# Tuning a minibinder against an Hsp20 family protein

The target is an Hsp20/alpha crystallin family protein from Phaeodactylibacter sp., possibly just one domain of it. The binding site consists mostly of beta strands, with neighbouring loops and an acidic patch on a helix. Our 67-residue binder meets it mainly with its first helix and fourth strand.

Target sequence: MKIRCTANHLRFRLRKSDVEELSRRQHVRENILIAPGQSLSFELTIAPVGAFQSSFQDGLLRISLPAAVVRHWIETEEVGIEGRQLLDEGQILDILIEKDFPCKHQPQEEKGDTFQELAGR

Starting binder: GEEFIIVIIIILSSLSALFYAGYRPERHEDKNGATIWYFYDRKGRLVMIFYKPKDEDYFDLDFIRYQ

Modelled complex:
């Protein structure tokens, strides 16, 4: 999956395979080694929550998602779902999760694993 | 946000440790001054691209999966 990170915004772009894994396993995770014995991980998980929630512990950034919201998004042509997490000091984290469109500037990207049918919408 | 700044700092400060551990990320600078890192697995396959524009407050992670 692709992740854009800013100060107050997280944008996750999921390929078809990422969406299928999320639906089947109730979670999808990316992992990178950043130091000896240490990893940085990003995870989307379906959980018993009423709204989007974020946490960061032990190098794992986890976004917990309401099941009904994810089911509707997976089962329809809806491109994306959005939520907000209230943080300390009145700050807000905006979280956007979208189906990924083909990118013409990344030729190694498999076009069959992107949501090509949504690109003209 | 300050948590994403911490993540950026962790990534940048850990790049020399990745090289020492036998991981060989490749650093590039594009024509616009953006910083690009290519991360490889132990089989030499590209698994992640880090992209940071010079004068922007965001970074991109592109995780590449092989079928």
């Amino acid at each position: 999956m692709k992740i854009r990170c800013t100060a107050n915004h997280l944008r996750f772009r999921l390929r078809k395979s990422d969406v299928e894994e999320l639906s089947r396993r109730q979670h999808v995770r990316e992992n990178i080694l950043i130091a000896p014995g240490q990893s940085l991980s990003f995870e989307l998980t379906i959980a018993p929550v009423g709204a989007f929630q974020s946490s960061f512990q032990d190098g794992l950034l986890r976004i917990s998602l309401p099941a009904a919201v994810v089911r509707h998004w997976i089962e329809t042509e809806e491109v994306g779902i959005e939520g907000r997490q209230l943080l300390d000091e009145g700050q807000i984290l905006d979280i956007l999760i979208e189906k990924d469109f083909p990118c013409k500037h990344q030729p190694q990207e498999e076009k069959g694993d992107t949501f090509q049918e949504l690109a003209g919408r | 946000g300050e948590e994403f700044i911490i993540v950026i700092i962790i990534i940048l400060s850990s790049l020399s440790a990745l090289f020492y551990a036998g991981y060989r990320p490749e650093r590039h600078e594009d024509k616009n001054g953006a910083t690009i890192w290519y991360f490889y697995d132990r089989k030499g396959r590209l698994v992640m691209i880090f992209y940071k524009p010079k004068d922007e407050d965001y970074f991109d992670l592109d995780f590449i999966r092989y079928q």

Every structure and binding outcome here is predicted by computer, and none is measured. Each mutant is built on the baseline, the best design so far, and compared with it. Mutations always refer to the binder.

## The helix and its partner strand

Problem: What happens with G1S at the binder's tip and S14I in its helix?

Solution: The pair is expected to reduce affinity. G1 hydrogen-bonds to target A7 and N8, and S14 rests against target I34, but neither replacement keeps a steady contact. The binder shifts, loosening its hold on target I32, L33 and I34. Either mutation could be responsible.

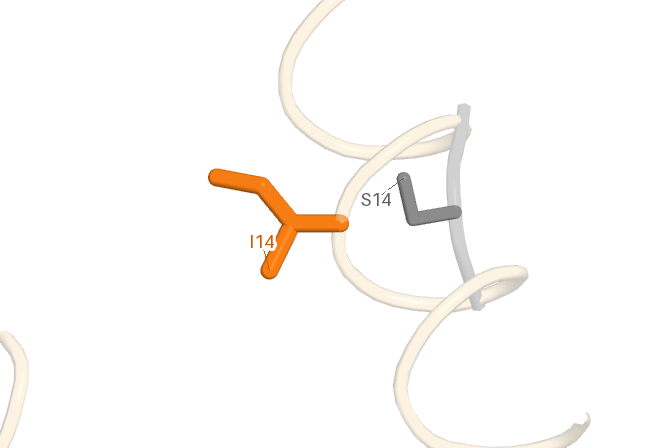
S14I, with the old binder laid onto the new pose and no target residue near enough to draw; close-ups show old side chains in gray, new ones in orange and target residues in blue. These views use one predicted model apiece and draw its polar contacts as dashes; some don't hold up in repeat predictions, and the text doesn't count them.

Problem: How does F4Q in the helix fare alongside L61Y in the fourth strand?

Solution: This mutant is predicted to bind worse. Polar Q4 gives up phenylalanine's packing against target T6 and A7. Y61 keeps the backbone bond to target I3 and the contact with F42, and adds packing on I3 and C5. More contact at one position does not guarantee a better design.

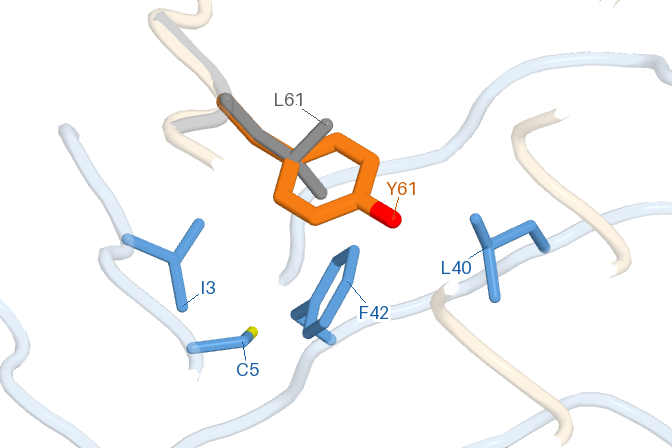
L61Y beside target I3, C5, L40 and F42.

Problem: What do the helix mutations F4L and V7I do together?

Solution: Predicted affinity is essentially unchanged. L4 still covers target T6 and A7 and adds C5, while I7 reaches target F42. Binder Y23, however, loses target L33, so gains and losses may cancel.

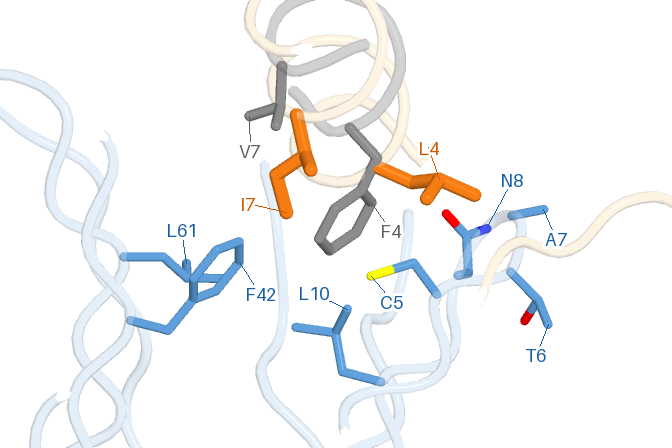
F4L and V7I among target C5, T6, A7, L10 and F42.

Problem: And F4I on its own?

Solution: It is expected to bind about as well as the baseline. Isoleucine retains target T6 and A7 and also touches L10 and L93. This spot seems to accept a nonpolar side chain without an aromatic ring.

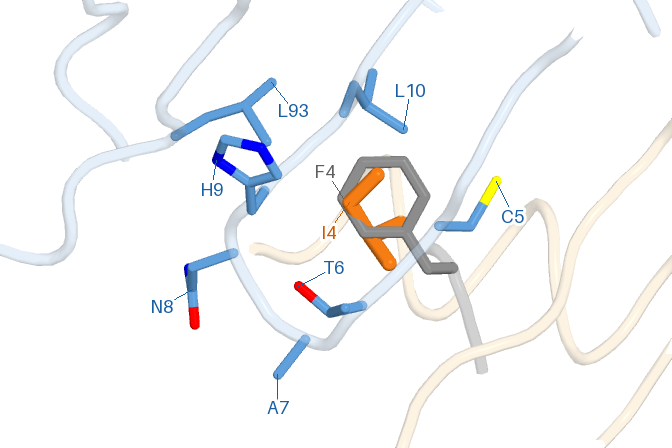
F4I near target T6, A7, L10 and L93.

Problem: What if V7I is paired with G1D?

Solution: Again, predicted binding hardly moves. D1 loses glycine's hydrogen bonds and only grazes target A7 and Q91, while I7, like the valine before it, finds no steady partner. Those bonds at the tip appear dispensable, and the starting design remains the baseline.

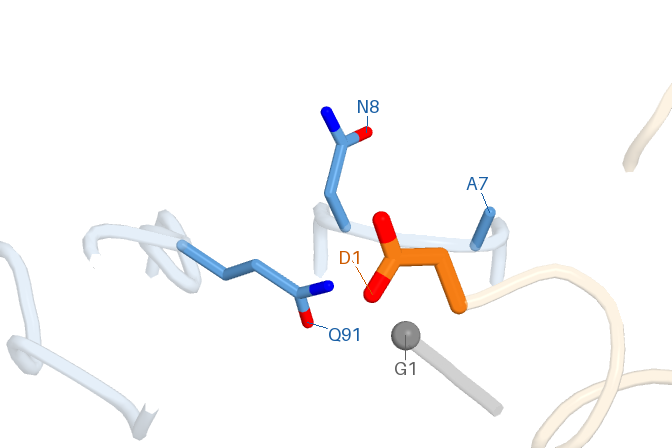
G1D near target A7, N8 and Q91.

## The fourth strand and its flanks

Problem: What comes of placing L61E and D62E side by side in the fourth strand?

Solution: The mutant is predicted to bind far worse, and no reliable complex emerges. In the baseline, binder L61 bonds to the backbone of target I3 and packs against F42, while D62 forms a salt bridge with target R15. Burying a charge at 61 is a plausible cause, though the longer acid at 62 may contribute.

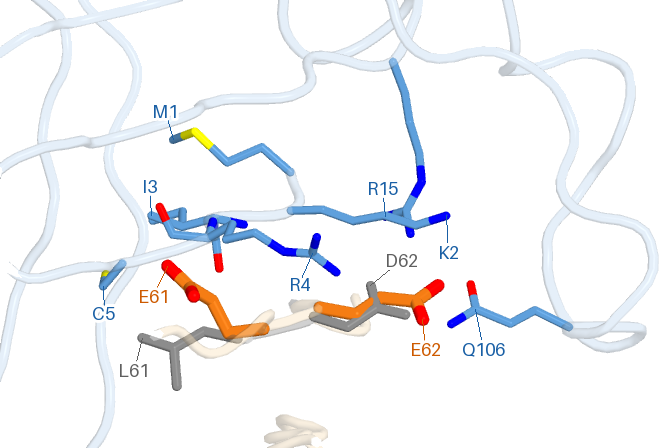
L61E and D62E laid onto the earlier pose, near target K2, I3, R4 and R15.

Problem: How about A17S in the helix with F59L in the fourth strand?

Solution: Together they are expected to enhance affinity, and both enter the baseline. L59 keeps the backbone bond to target C5 but loses the ring's packing there. S17 trades contact with target A35 for a light touch on I34. Elsewhere, binder A21, F50 and F63 pick up target L33, I32 and I3, respectively, so the benefit may come from how the whole binder settles.

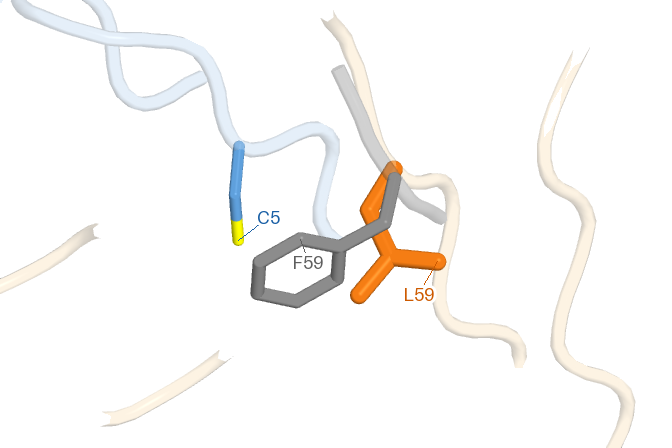
F59L beside target C5.

Problem: What follows from Y58F, just before the fourth strand, and F63V within it?

Solution: A large drop in affinity is predicted. F58 packs against target R4 and T6 just as tyrosine does. V63 keeps the backbone bond to target M1, but loses I3, F42 and the hydrogen bond to R15. Valine is probably too short to fill the ring's space, although it is not tested alone.

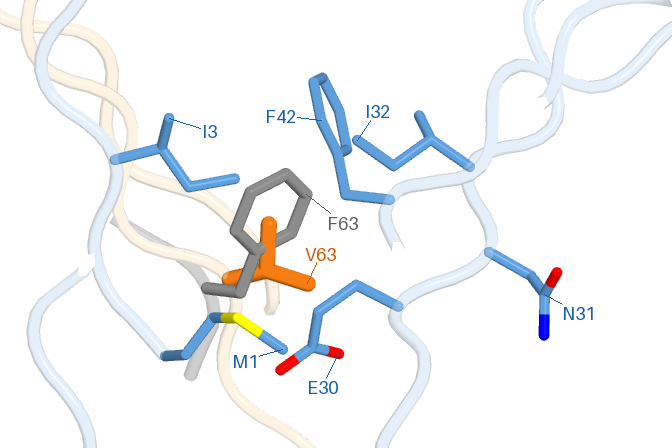
F63V among target M1, I3, E30, I32 and F42.

Problem: Where does F50H in the third strand, plus R65Y in the tail loop, leave the design?

Solution: It is expected to bind much worse, with no trustworthy pose. In the baseline, F50 lies against target I32, and R65 forms salt bridges with target D18, E21 and E30. Histidine is more polar than phenylalanine and tyrosine lacks arginine's charge, so both could hurt.

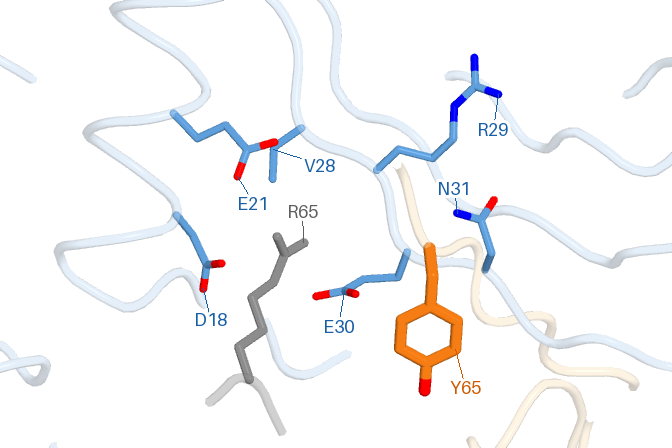
R65Y laid onto the earlier pose, near target D18, E21, R29 and E30.

## The helix and the tail loop

Problem: What is the effect of E3I and L18M, toward opposite ends of the helix?

Solution: This mutant is predicted to bind better and becomes the baseline. Binder E3 has no steady partner, whereas isoleucine packs against target L10 and L61. M18 keeps leucine's contact with target I34 and extends to I32. Both plausibly cover more nonpolar surface, and the credit cannot be divided.

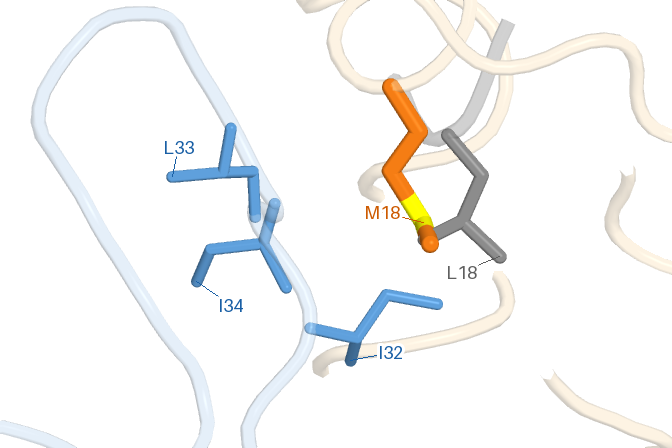
L18M beside target I32, L33 and I34.

Problem: How does F4L behave with R65T?

Solution: The combination is expected to reduce affinity. L4 preserves the packing on target C5 and T6. Short, neutral T65 loses the salt bridges to target E21 and E30 and the hydrogen bond to R29's backbone, making it the likelier cause.

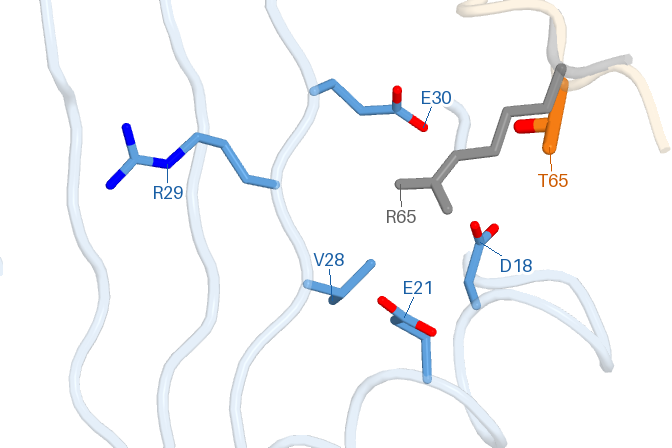
R65T near target D18, E21, R29 and E30.

Problem: What does S17Y do in the helix?

Solution: It leaves predicted affinity about level, so serine stays. Tyrosine spreads across target L33 through P36 but gives up serine's hydrogen bond to the I34 backbone. Binder M18 also loses I34, which may help offset the added packing.

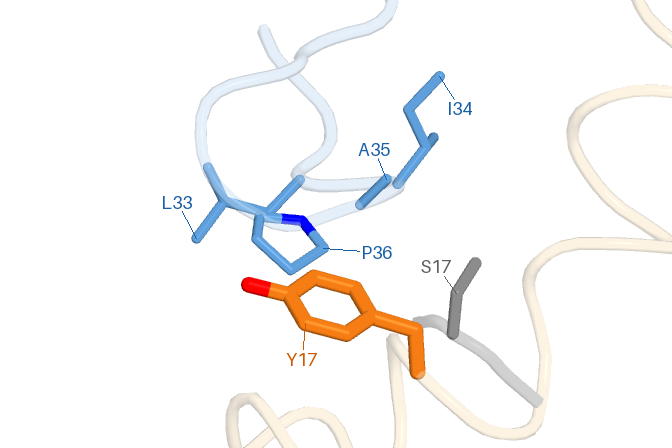
S17Y against target L33, I34, A35 and P36.

Problem: What if F39R in the second strand accompanies R65Y?

Solution: Predicted binding is far worse. R39 exchanges packing on target I32 for a hydrogen bond to the L33 backbone. Y65 packs against target E30 and hydrogen-bonds to it, but cannot form salt bridges. Every mutant lacking R65 fares worse, which suggests its charge matters, though each carries another mutation too.

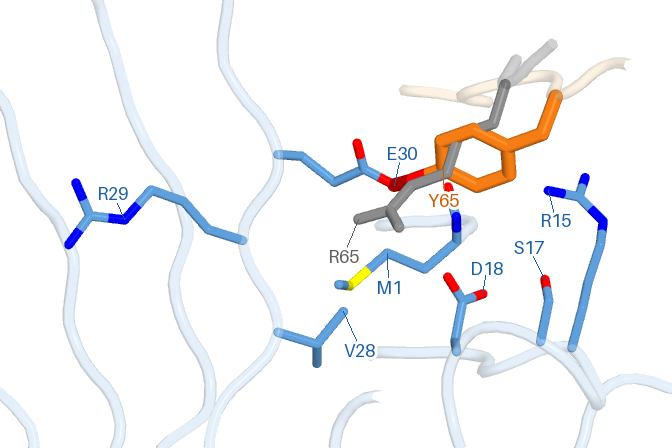
R65Y near target R15, D18, R29 and E30.

## Along the nonpolar face

Problem: Does the isomer swap I10L in the helix make a difference?

Solution: Yes, it is expected to reduce affinity. Isoleucine touches both target I34 and L40, while leucine keeps only I34. Since the two are the same size, the position of the branch probably matters.

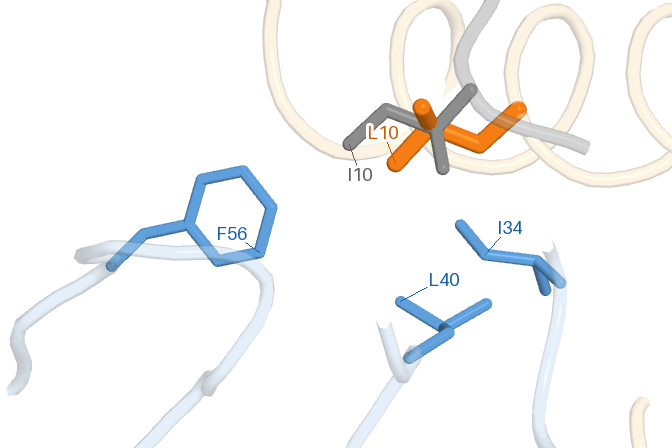
I10L near target I34, L40 and F56.

Problem: What about L59A in the fourth strand?

Solution: The mutant is predicted to bind worse. Alanine preserves the backbone bond to target C5 but loses the packing that leucine makes there in the current baseline. Strand pairing apparently benefits from some side-chain bulk beside it.

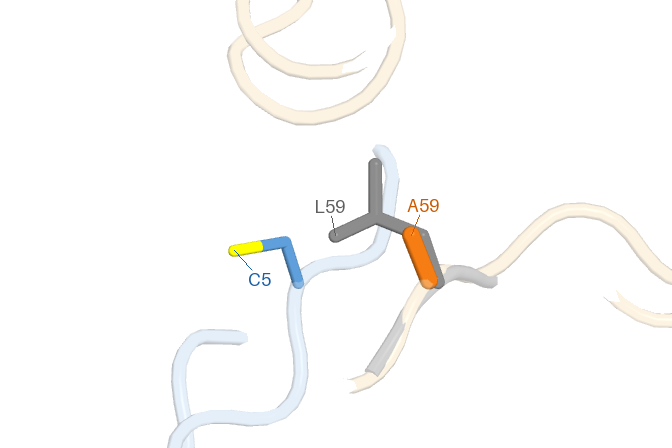
L59A beside target C5.

Problem: How does S14N fare in the helix?

Solution: This single mutation is expected to enhance affinity and joins the baseline. Asparagine rests against target I34, as serine does. Meanwhile, binder M18 gains a backbone hydrogen bond with I34, and V7 reaches target L40. The local contact does not explain the gain, but a subtle reseating of the helix might.

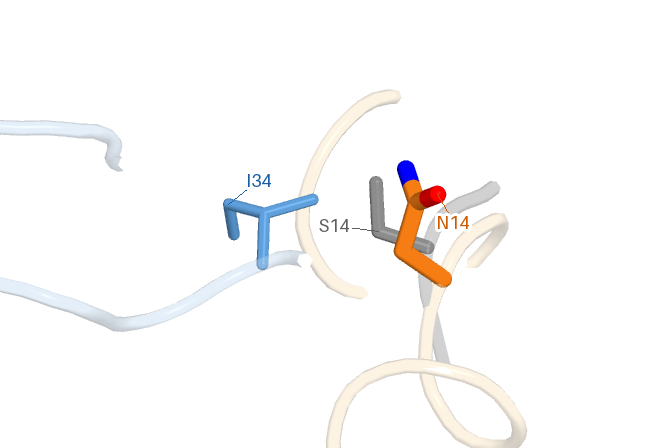
S14N beside target I34.

Problem: What does V7L do to the helix's fit?

Solution: Affinity is predicted to fall. Leucine keeps target L40 but swaps F42 for F56, and binder I3, I10 and L59 each lose a contact. Since V7I appears tolerated in earlier pairs, this position may prefer branching next to the backbone.

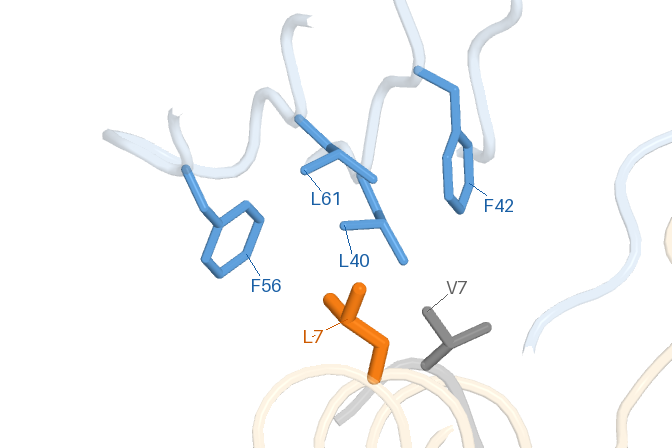
V7L among target L40, F42, F56 and L61.

Problem: What results from combining F4L with M18E in the helix?

Solution: The mutant is expected to bind far worse. L4 again holds target C5 and T6, but E18 loses both the packing and the backbone bond with target I34. Binder V7 and S17 lose contacts too. A charge facing this nonpolar patch is the likelier explanation.

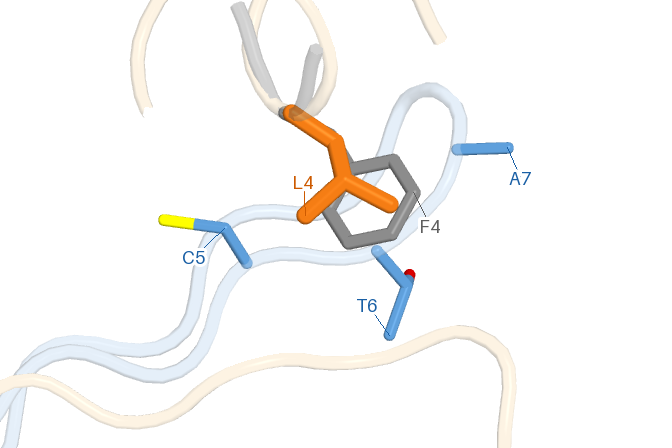
F4L beside target C5, T6 and A7.

## What this target wants

The best design carries E3I, S14N, A17S, L18M and F59L. It is predicted to bind far better than the start, with a confidently modelled interface.

Final binder: GEIFIIVIIIILSNLSSMFYAGYRPERHEDKNGATIWYFYDRKGRLVMIFYKPKDEDYLDLDFIRYQ

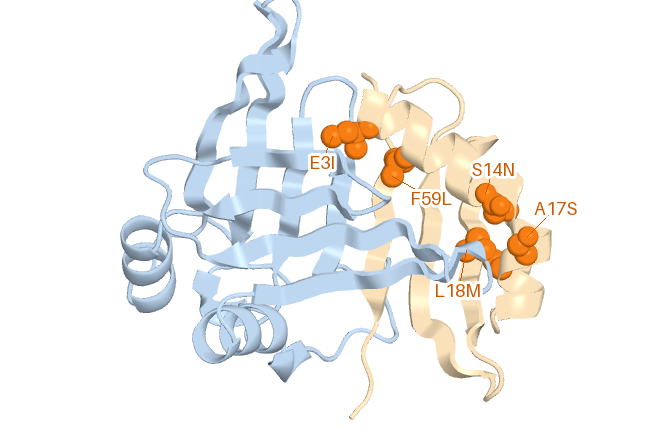
The final complex, with the target in pale blue, the binder in pale orange and side chains that differ from the start as orange spheres.

The predictions favor a binder strand that pairs with the target's edge, with binder positions 59, 61 and 63 bonding to target C5, I3 and M1. Nonpolar side chains suit all three: leucine at 59 and 61, and a large ring at 63. Around them, binder D60 and D62 complement target R4 and R15, while R65 supplies a long, positive side chain for target E21 and E30.

On the binder's helix, the predictions favor nonpolar residues at 3 and 4, beta-branched ones at 7 and 10 facing target L40, F42 and I34, and asparagine at 14 with methionine at 18 beside target I34. Position 17 accepts serine or tyrosine.

They disfavor leucine at 7 or 10 and alanine at 59, each tested alone. Paired mutations also suggest avoiding acids at 18 or 61, a small side chain at 63, polar replacements for the rings at 39 and 50, and loss of the positive charge at 65.